The chemical problem at this site was to cover a surface that mixes flexible, glycine-rich loops with hydrophobic patches and charged side chains. Burying such a surface displaces water from its polar groups, so a binder has to offer them new partners while also fitting the nonpolar parts. The target was a DUF1697 domain-containing protein from Actinomycetes, and the binder was a helical minibinder of 71 residues.

Target sequence: MTPPDEAYAALLRGIAPSGKNMSNAHLRGVFEGLGFERVSSVLASGNILFRAPAQDVPGLEASIEEALRSRLGIGGGTIIRTLGEMQGLLDRDPFAGLTHGPGTYLTATFLKAPLDVEPPTDPHPLTRIIGYDAAARAVLAVTDNSVPGTTGNWMAWLEKTHGRDITTRTWLTVQRIVAKLA

Starting binder: MKEKLLKEYENLKPYLSEKEKKIFLAIINGEIGEATEEEKDFLMKVISDPESLRSYDKISAIVDQVILLNE

Modelled complex:
Amino acid sequence: MTPPDEAYAALLRGIAPSGKNMSNAHLRGVFEGLGFERVSSVLASGNILFRAPAQDVPGLEASIEEALRSRLGIGGGTIIRTLGEMQGLLDRDPFAGLTHGPGTYLTATFLKAPLDVEPPTDPHPLTRIIGYDAAARAVLAVTDNSVPGTTGNWMAWLEKTHGRDITTRTWLTVQRIVAKLA
Amino acid sequence: MKEKLLKEYENLKPYLSEKEKKIFLAIINGEIGEATEEEKDFLMKVISDPESLRSYDKISAIVDQVILLNE
């Protein structure tokens, strides 16, 4: 029996759109070359959407990473989420009562491996972690972007345990990804 | 879009480190098709260095946000 088609979002890390061989067109070409269907891209931070028969996500991540490396020379990581995982994250409404805007940034940091420790509440003076969504493997954070001086590196604590196997998107980007996947 | 991206950069500029400013401008210039070879080379170095990649991730998310809010 053929597995049903699944809608996937590839959340790439280490992508600079102005870099050599890293445009959305280059990226889509690699995904199309892997035989994925309805390949599209969202914004410039490396969000590639596609459809393929439902399959092992770690295997998909490895295949995409290998293709990006061999075809484009890209050494960055790939984190895959299904439409169901992303829609579920939105439906749980983790930022209820908050509005994303210029002064208040709402973000989701997606992890390859589950988070097995309690996240710190205040990993940085300007950032509060409000929770961890285990089903989507996403750390949810609110950053005060209105404060002059600097924007801190609010992922440093997480990178000690997960290395480069994380990637962060703003909540409006997550919403856009889901809208385009659906 | 170019004017809106540059306006937001000017609003944020006093609050950015020198590296963050360079990353922000390079991303904007790439988005509008005007990135110089020096900016392209700089971004390649930034994404290859783990500490700098964190700065890139933060700034690219800010730029994506400006794009979304101004579509």

All structures here were models, and whether a mutation helped or hurt binding was computed, with no experiment to confirm it. Each variant was compared with the working design, meaning the best one so far, which at first was the starting binder.

The first variant, L16P, was predicted to diminish binding. Neither leucine nor proline made steady contact with the target from this binder loop, yet the binder shifted in the model. Its Y15 left the target's P148, and its D57 and L69 lost their packing against the target's M155 and L172. Proline restricts the backbone, so it may have disturbed the loop that positioned neighbouring Y15.

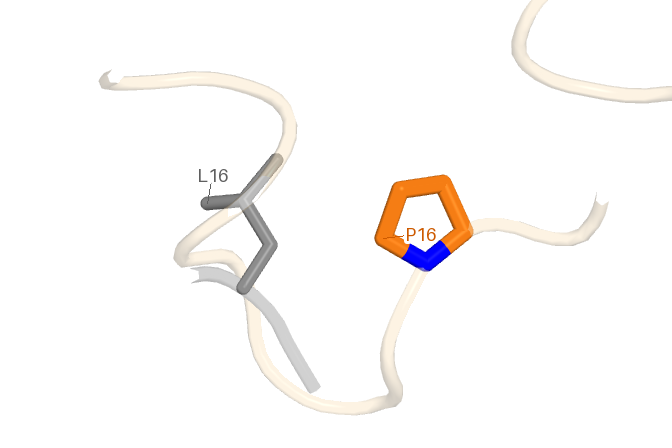
L16P, with the old binder laid onto the new pose and no target residue near enough to draw; close-ups show the old side chain in gray, the new one in orange and target residues in blue. Throughout, dashed lines are the polar contacts of just the one model drawn; some don't hold up in repeat predictions, and the text doesn't count them.

D57L came out far behind in the prediction. From helix 4, the aspartate had formed a salt bridge with the target's R13 and rested against R13 and M155. With leucine, the binder could not be placed reliably. Leucine is similar in shape but uncharged, which suggested that the arginine needed an acidic partner.

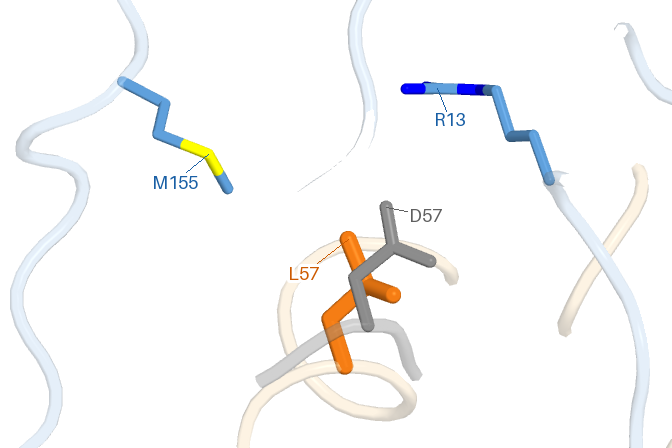
D57L beside the target's R13 and M155.

R54E was predicted to be strongly deleterious. This helix 4 arginine had lain against the target's E159 in a salt bridge, and reversing the charge left no trustworthy model of the complex. Repulsion between the two glutamates was a plausible contributor, on top of the lost pairing.

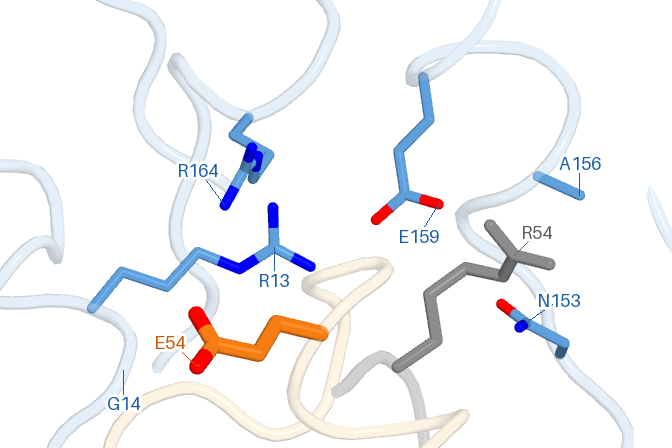
R54E, laid onto the earlier design's pose, with target residues including R13, N153 and E159.

With Y56R, predicted binding diminished sharply. The tyrosine, also on helix 4, had covered the target's I15 and A16 and hydrogen bonded to the backbone of I15. Arginine gave no dependable binding geometry. It can donate hydrogen bonds, but a flexible, charged chain was probably a poor substitute for a flat ring on this largely nonpolar loop.

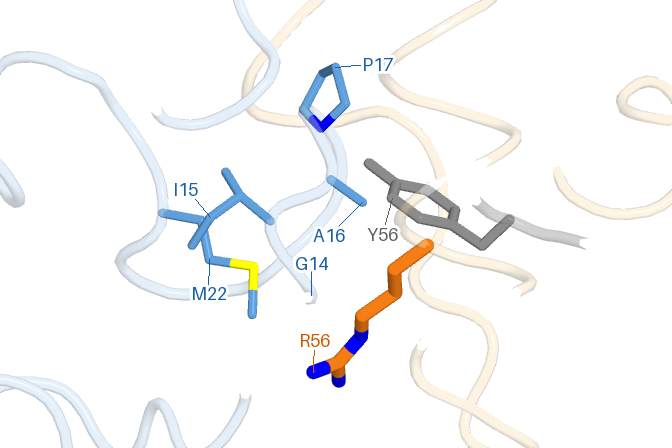
Y56R against the target's G14, I15, A16, P17 and M22.

Y56N, at the same position, also fell far behind in the prediction, and the placement was again uncertain. Asparagine is neutral and polar, but much shorter than tyrosine. Together, the two substitutions suggested that hydrogen bonding ability alone was insufficient, and that the ring's reach and packing against the target's I15 and A16 mattered.

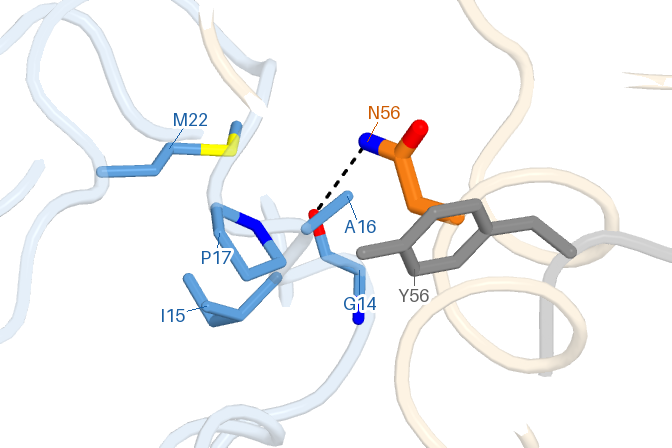
Y56N near the target's loop residues G14 to P17, and M22.

L68F was predicted to diminish binding greatly. Near the end of helix 4, the leucine had nestled among the target's L43, L172 and R176. Phenylalanine kept the hydrophobic character, but no convincing complex emerged. The larger, rigid ring may not have fitted a space that suited a branched aliphatic chain.

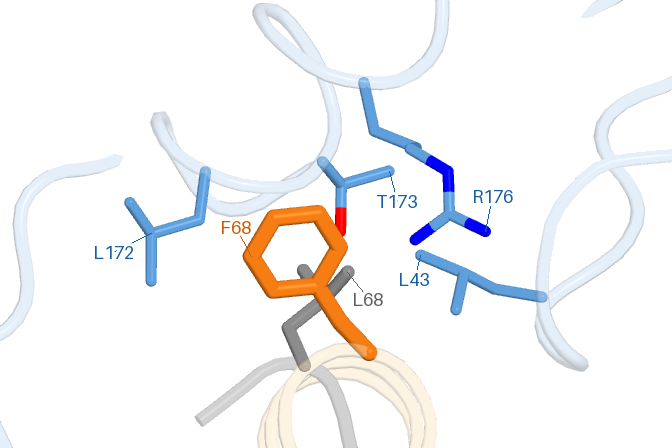
L68F among the target's L43, L172, T173 and R176.

For Q65F, the predicted effect was severely deleterious. This helix 4 glutamine had hydrogen bonded to the target's H100 and T170 while touching H100, Y105 and L172. The phenylalanine variant had no well-defined position on the target. Despite the aromatic neighbours, the site appeared to need the amide, whose hydrogen bonds a phenyl ring cannot reproduce.

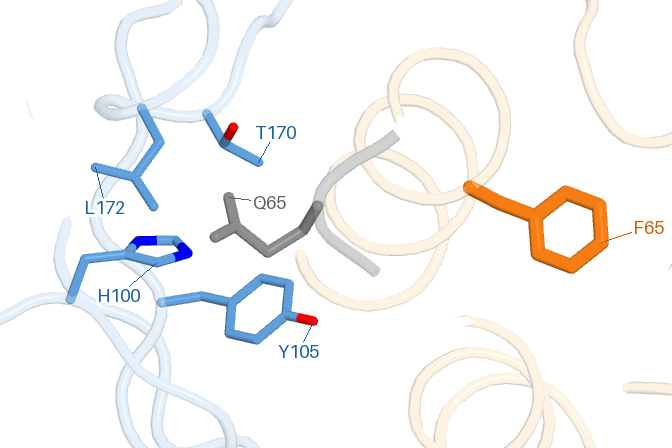
Q65F, laid onto the earlier design's pose, with the target's H100, Y105, T170 and L172.

R54L came out well behind in the prediction, again without a reliable arrangement of the two chains. Leucine could neither pair with the target's E159 nor repel it. Repulsion alone was therefore unlikely to explain R54E, and the simpler reading of both variants was that the long, positive side chain was needed.

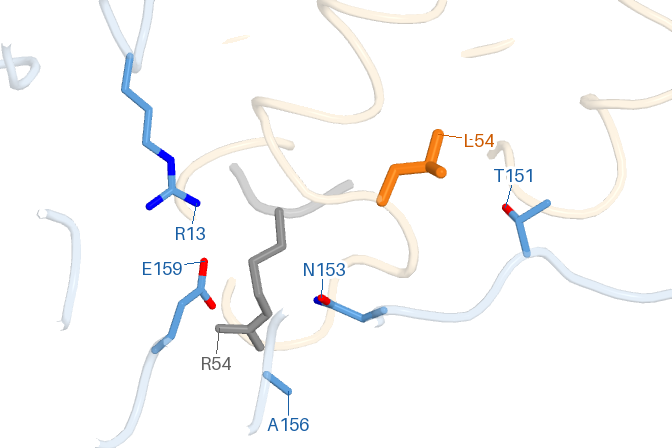
R54L, laid onto the earlier design's pose, with target residues including R13, A156 and E159.

E31Y was predicted to boost binding substantially. The glutamate on helix 2 had only grazed the target's A44, whereas tyrosine packed against both P17 and A44. Aromatic rings sit well against proline, and this one probably covered nonpolar surface that the carboxylate had left unused. Elsewhere, the binder's E8 gained a hydrogen bond to the target's Y105, while the binder's D64 and Q65 gave up theirs to the target's A44 backbone and H100, respectively. E31Y was carried forward into the working design.

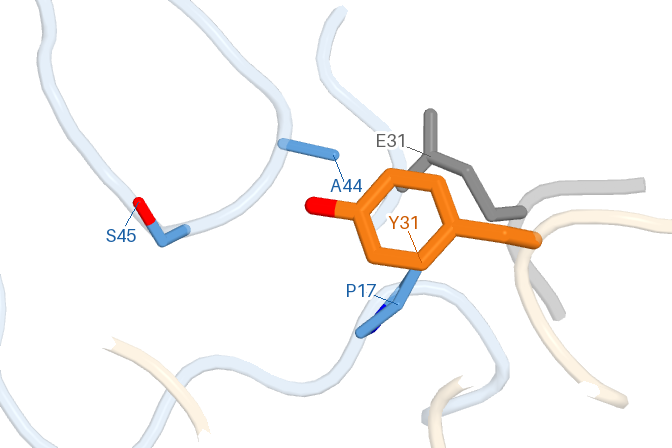
E31Y with the target's P17, A44 and S45.

Against this new working design, S60M came out behind in the prediction. The helix 4 serine had just brushed the target's S45. Methionine reached the target's P17, A44 and S45, and the binder's D64 gained backbone hydrogen bonds to A44 and S45. However, the binder's Y31 lost P17, its E8 lost the bond to the target's Y105, and its L68 slipped off the target's T173. Methionine seemed to compete for a patch that Y31 already covered.

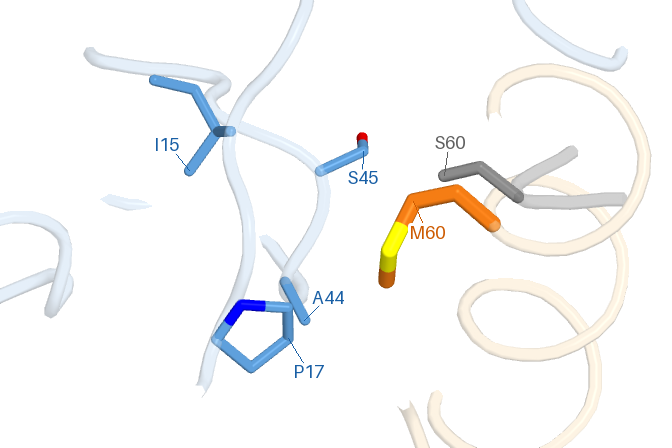
S60M with the target's I15, P17, A44 and S45.

L69E was predicted to be highly deleterious. At the end of helix 4, leucine had rested on the target's L172, while glutamate only skimmed the target's P102. Contacts changed further away too: the binder's L12 picked up the target's P148, but its Y15 and Y31 lost the target's V147 and P17. A carboxylate was presumably a poor cover for the hydrophobic L172.

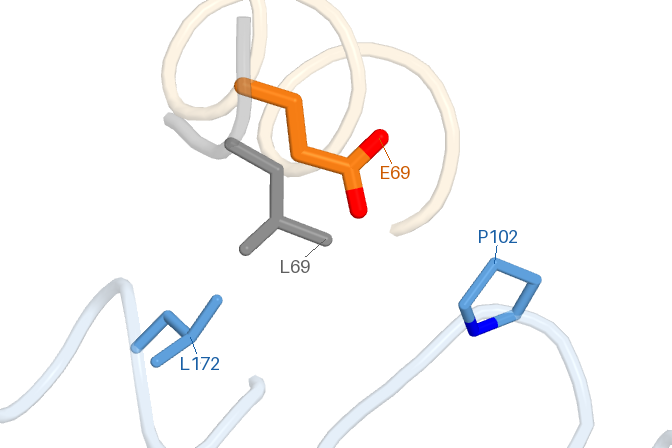
L69E near the target's P102 and L172.

In the prediction, E20P diminished binding by a wide margin. The glutamate on helix 2 had hydrogen bonded to the target's T151, and proline kept no lasting contact. The binder's E8 also lost its bond to the target's Y105, although its Y56, D64 and Q65 all gained hydrogen bonds. The missing side chain bond or proline's strain on the helix could have been responsible, and this variant could not separate them.

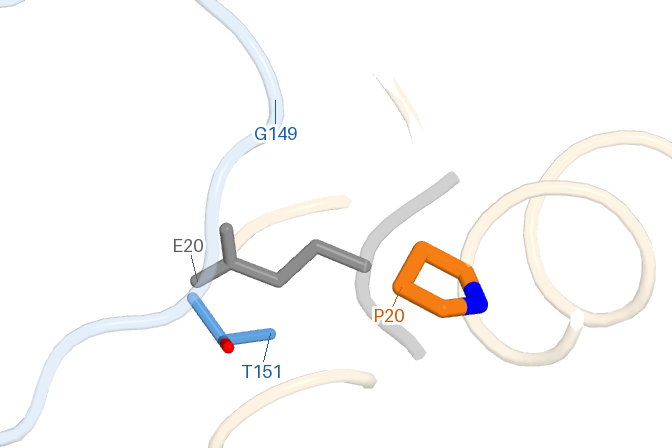
E20P beside the target's G149 and T151.

Q65E landed far behind in the prediction. In the working design, the glutamine packed against the target's Y105 and L172. Glutamate instead touched and hydrogen bonded to the target's H100, and the binder moved, with its E8 and I62 losing the target's Y105 and its L68 losing T173. Glutamate matches glutamine in size but is charged and cannot donate a side chain hydrogen bond. Taken with Q65F, this pointed to a preference for a neutral amide.

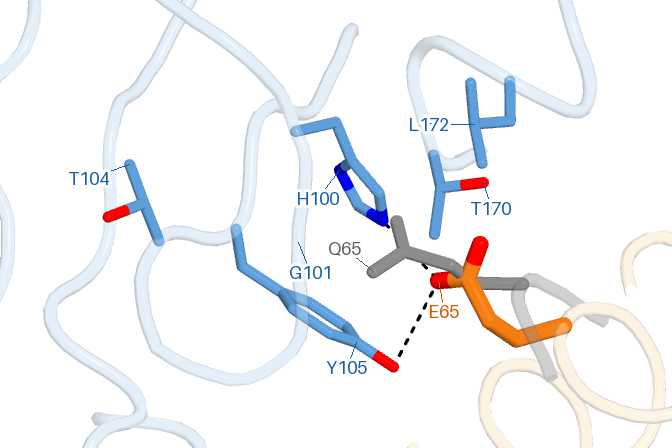
Q65E with target residues including H100, Y105, T170 and L172.

L68A was predicted to diminish binding heavily. Alanine still touched the target's L43, L172 and R176, and its backbone hydrogen bonded to R176, but the target's T173 was no longer contacted. The binder's Y31 also came off the target's P17. A methyl group probably filled too little of the space. With phenylalanine also disfavoured, this position appeared to be selective for size and shape.

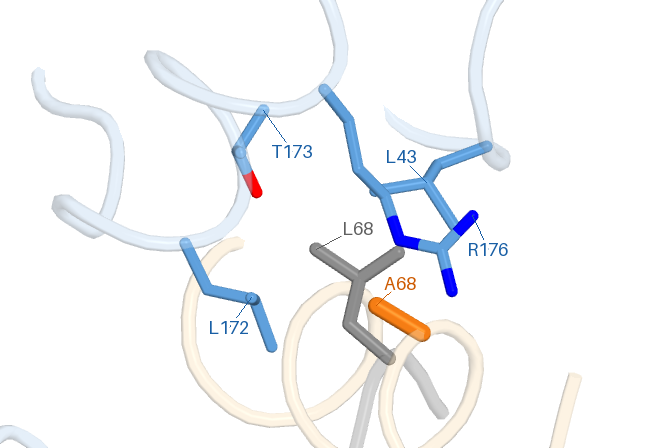
L68A among the target's L43, L172, T173 and R176.

S48G was predicted to be neutral. Neither residue at this helix 3 position engaged the target in a sustained way, consistent with the serine hydroxyl adding little to the interface. The working design kept its serine.

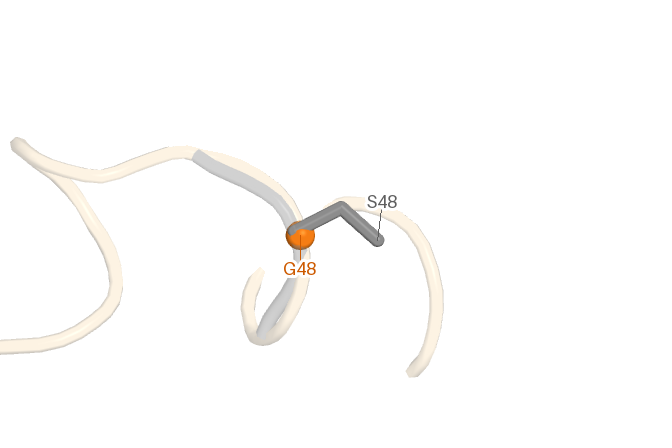
S48G, with no target residue close enough to be drawn.

K58F came out ahead in the prediction. In the working design, this helix 4 lysine packed against the target's T151, whereas phenylalanine settled against the target's T143 and W154. The ring likely suited the tryptophan's nonpolar surface and avoided the cost of partly burying a charge. On helix 1, the binder's L12 gained contact with the target's Y105, and its Y15 formed hydrogen bonds to the backbone of the target's N145 and T151, the latter through its own backbone. K58F was kept.

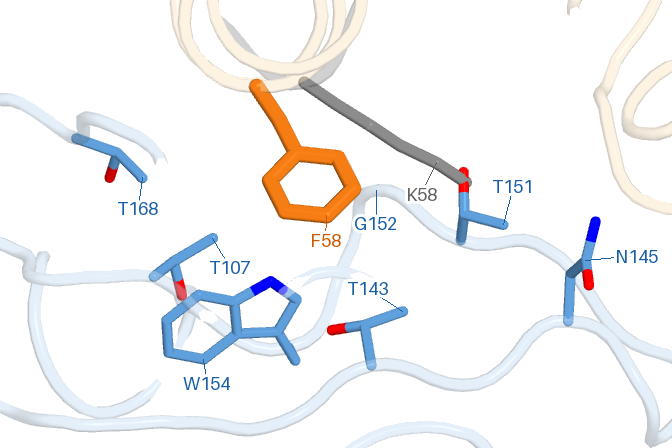
K58F with target residues including T143, T151 and W154.

The best design overall thus combined E31Y and K58F. It was predicted to bind far better than the starting binder, and its interface was modelled with confidence.

Final binder: MKEKLLKEYENLKPYLSEKEKKIFLAIINGYIGEATEEEKDFLMKVISDPESLRSYDFISAIVDQVILLNE

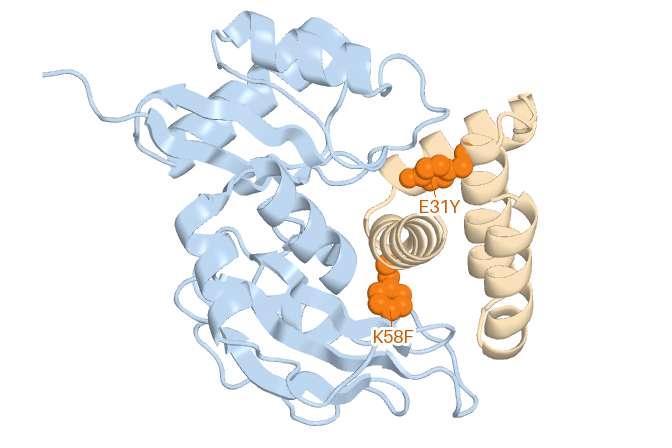
The whole final complex, with the target in pale blue, the binder in pale orange and the side chains that differ from the start as orange spheres.

For this target, the predictions favoured an interface built around the binder's helix 4, with complementary charges at R54 and D57 for the target's E159 and R13. They favoured tyrosine at binder position 56 for the target's G14 to A16 loop, and neutral glutamine at 65, which in the final model hydrogen bonded to the backbone of the target's G101 and T104. Leucines suited positions 68 and 69, against the target's L172. The predicted gains came from aromatic rings at 31, against the target's P17 and A44, and at 58, against its T143 and W154. Helix 1 added contacts with the target's Y105 and N145 to T151 loop through E8, L12 and Y15, although these binder positions were never mutated.

The predictions argued against removing the charge at 54 or 57, replacing the ring at 56 with a polar chain, making 68 much larger or smaller, and placing an acid at 65 or 69. They also disfavoured proline at 16 or 20, and a long side chain at 60 once Y31 occupied the neighbouring patch.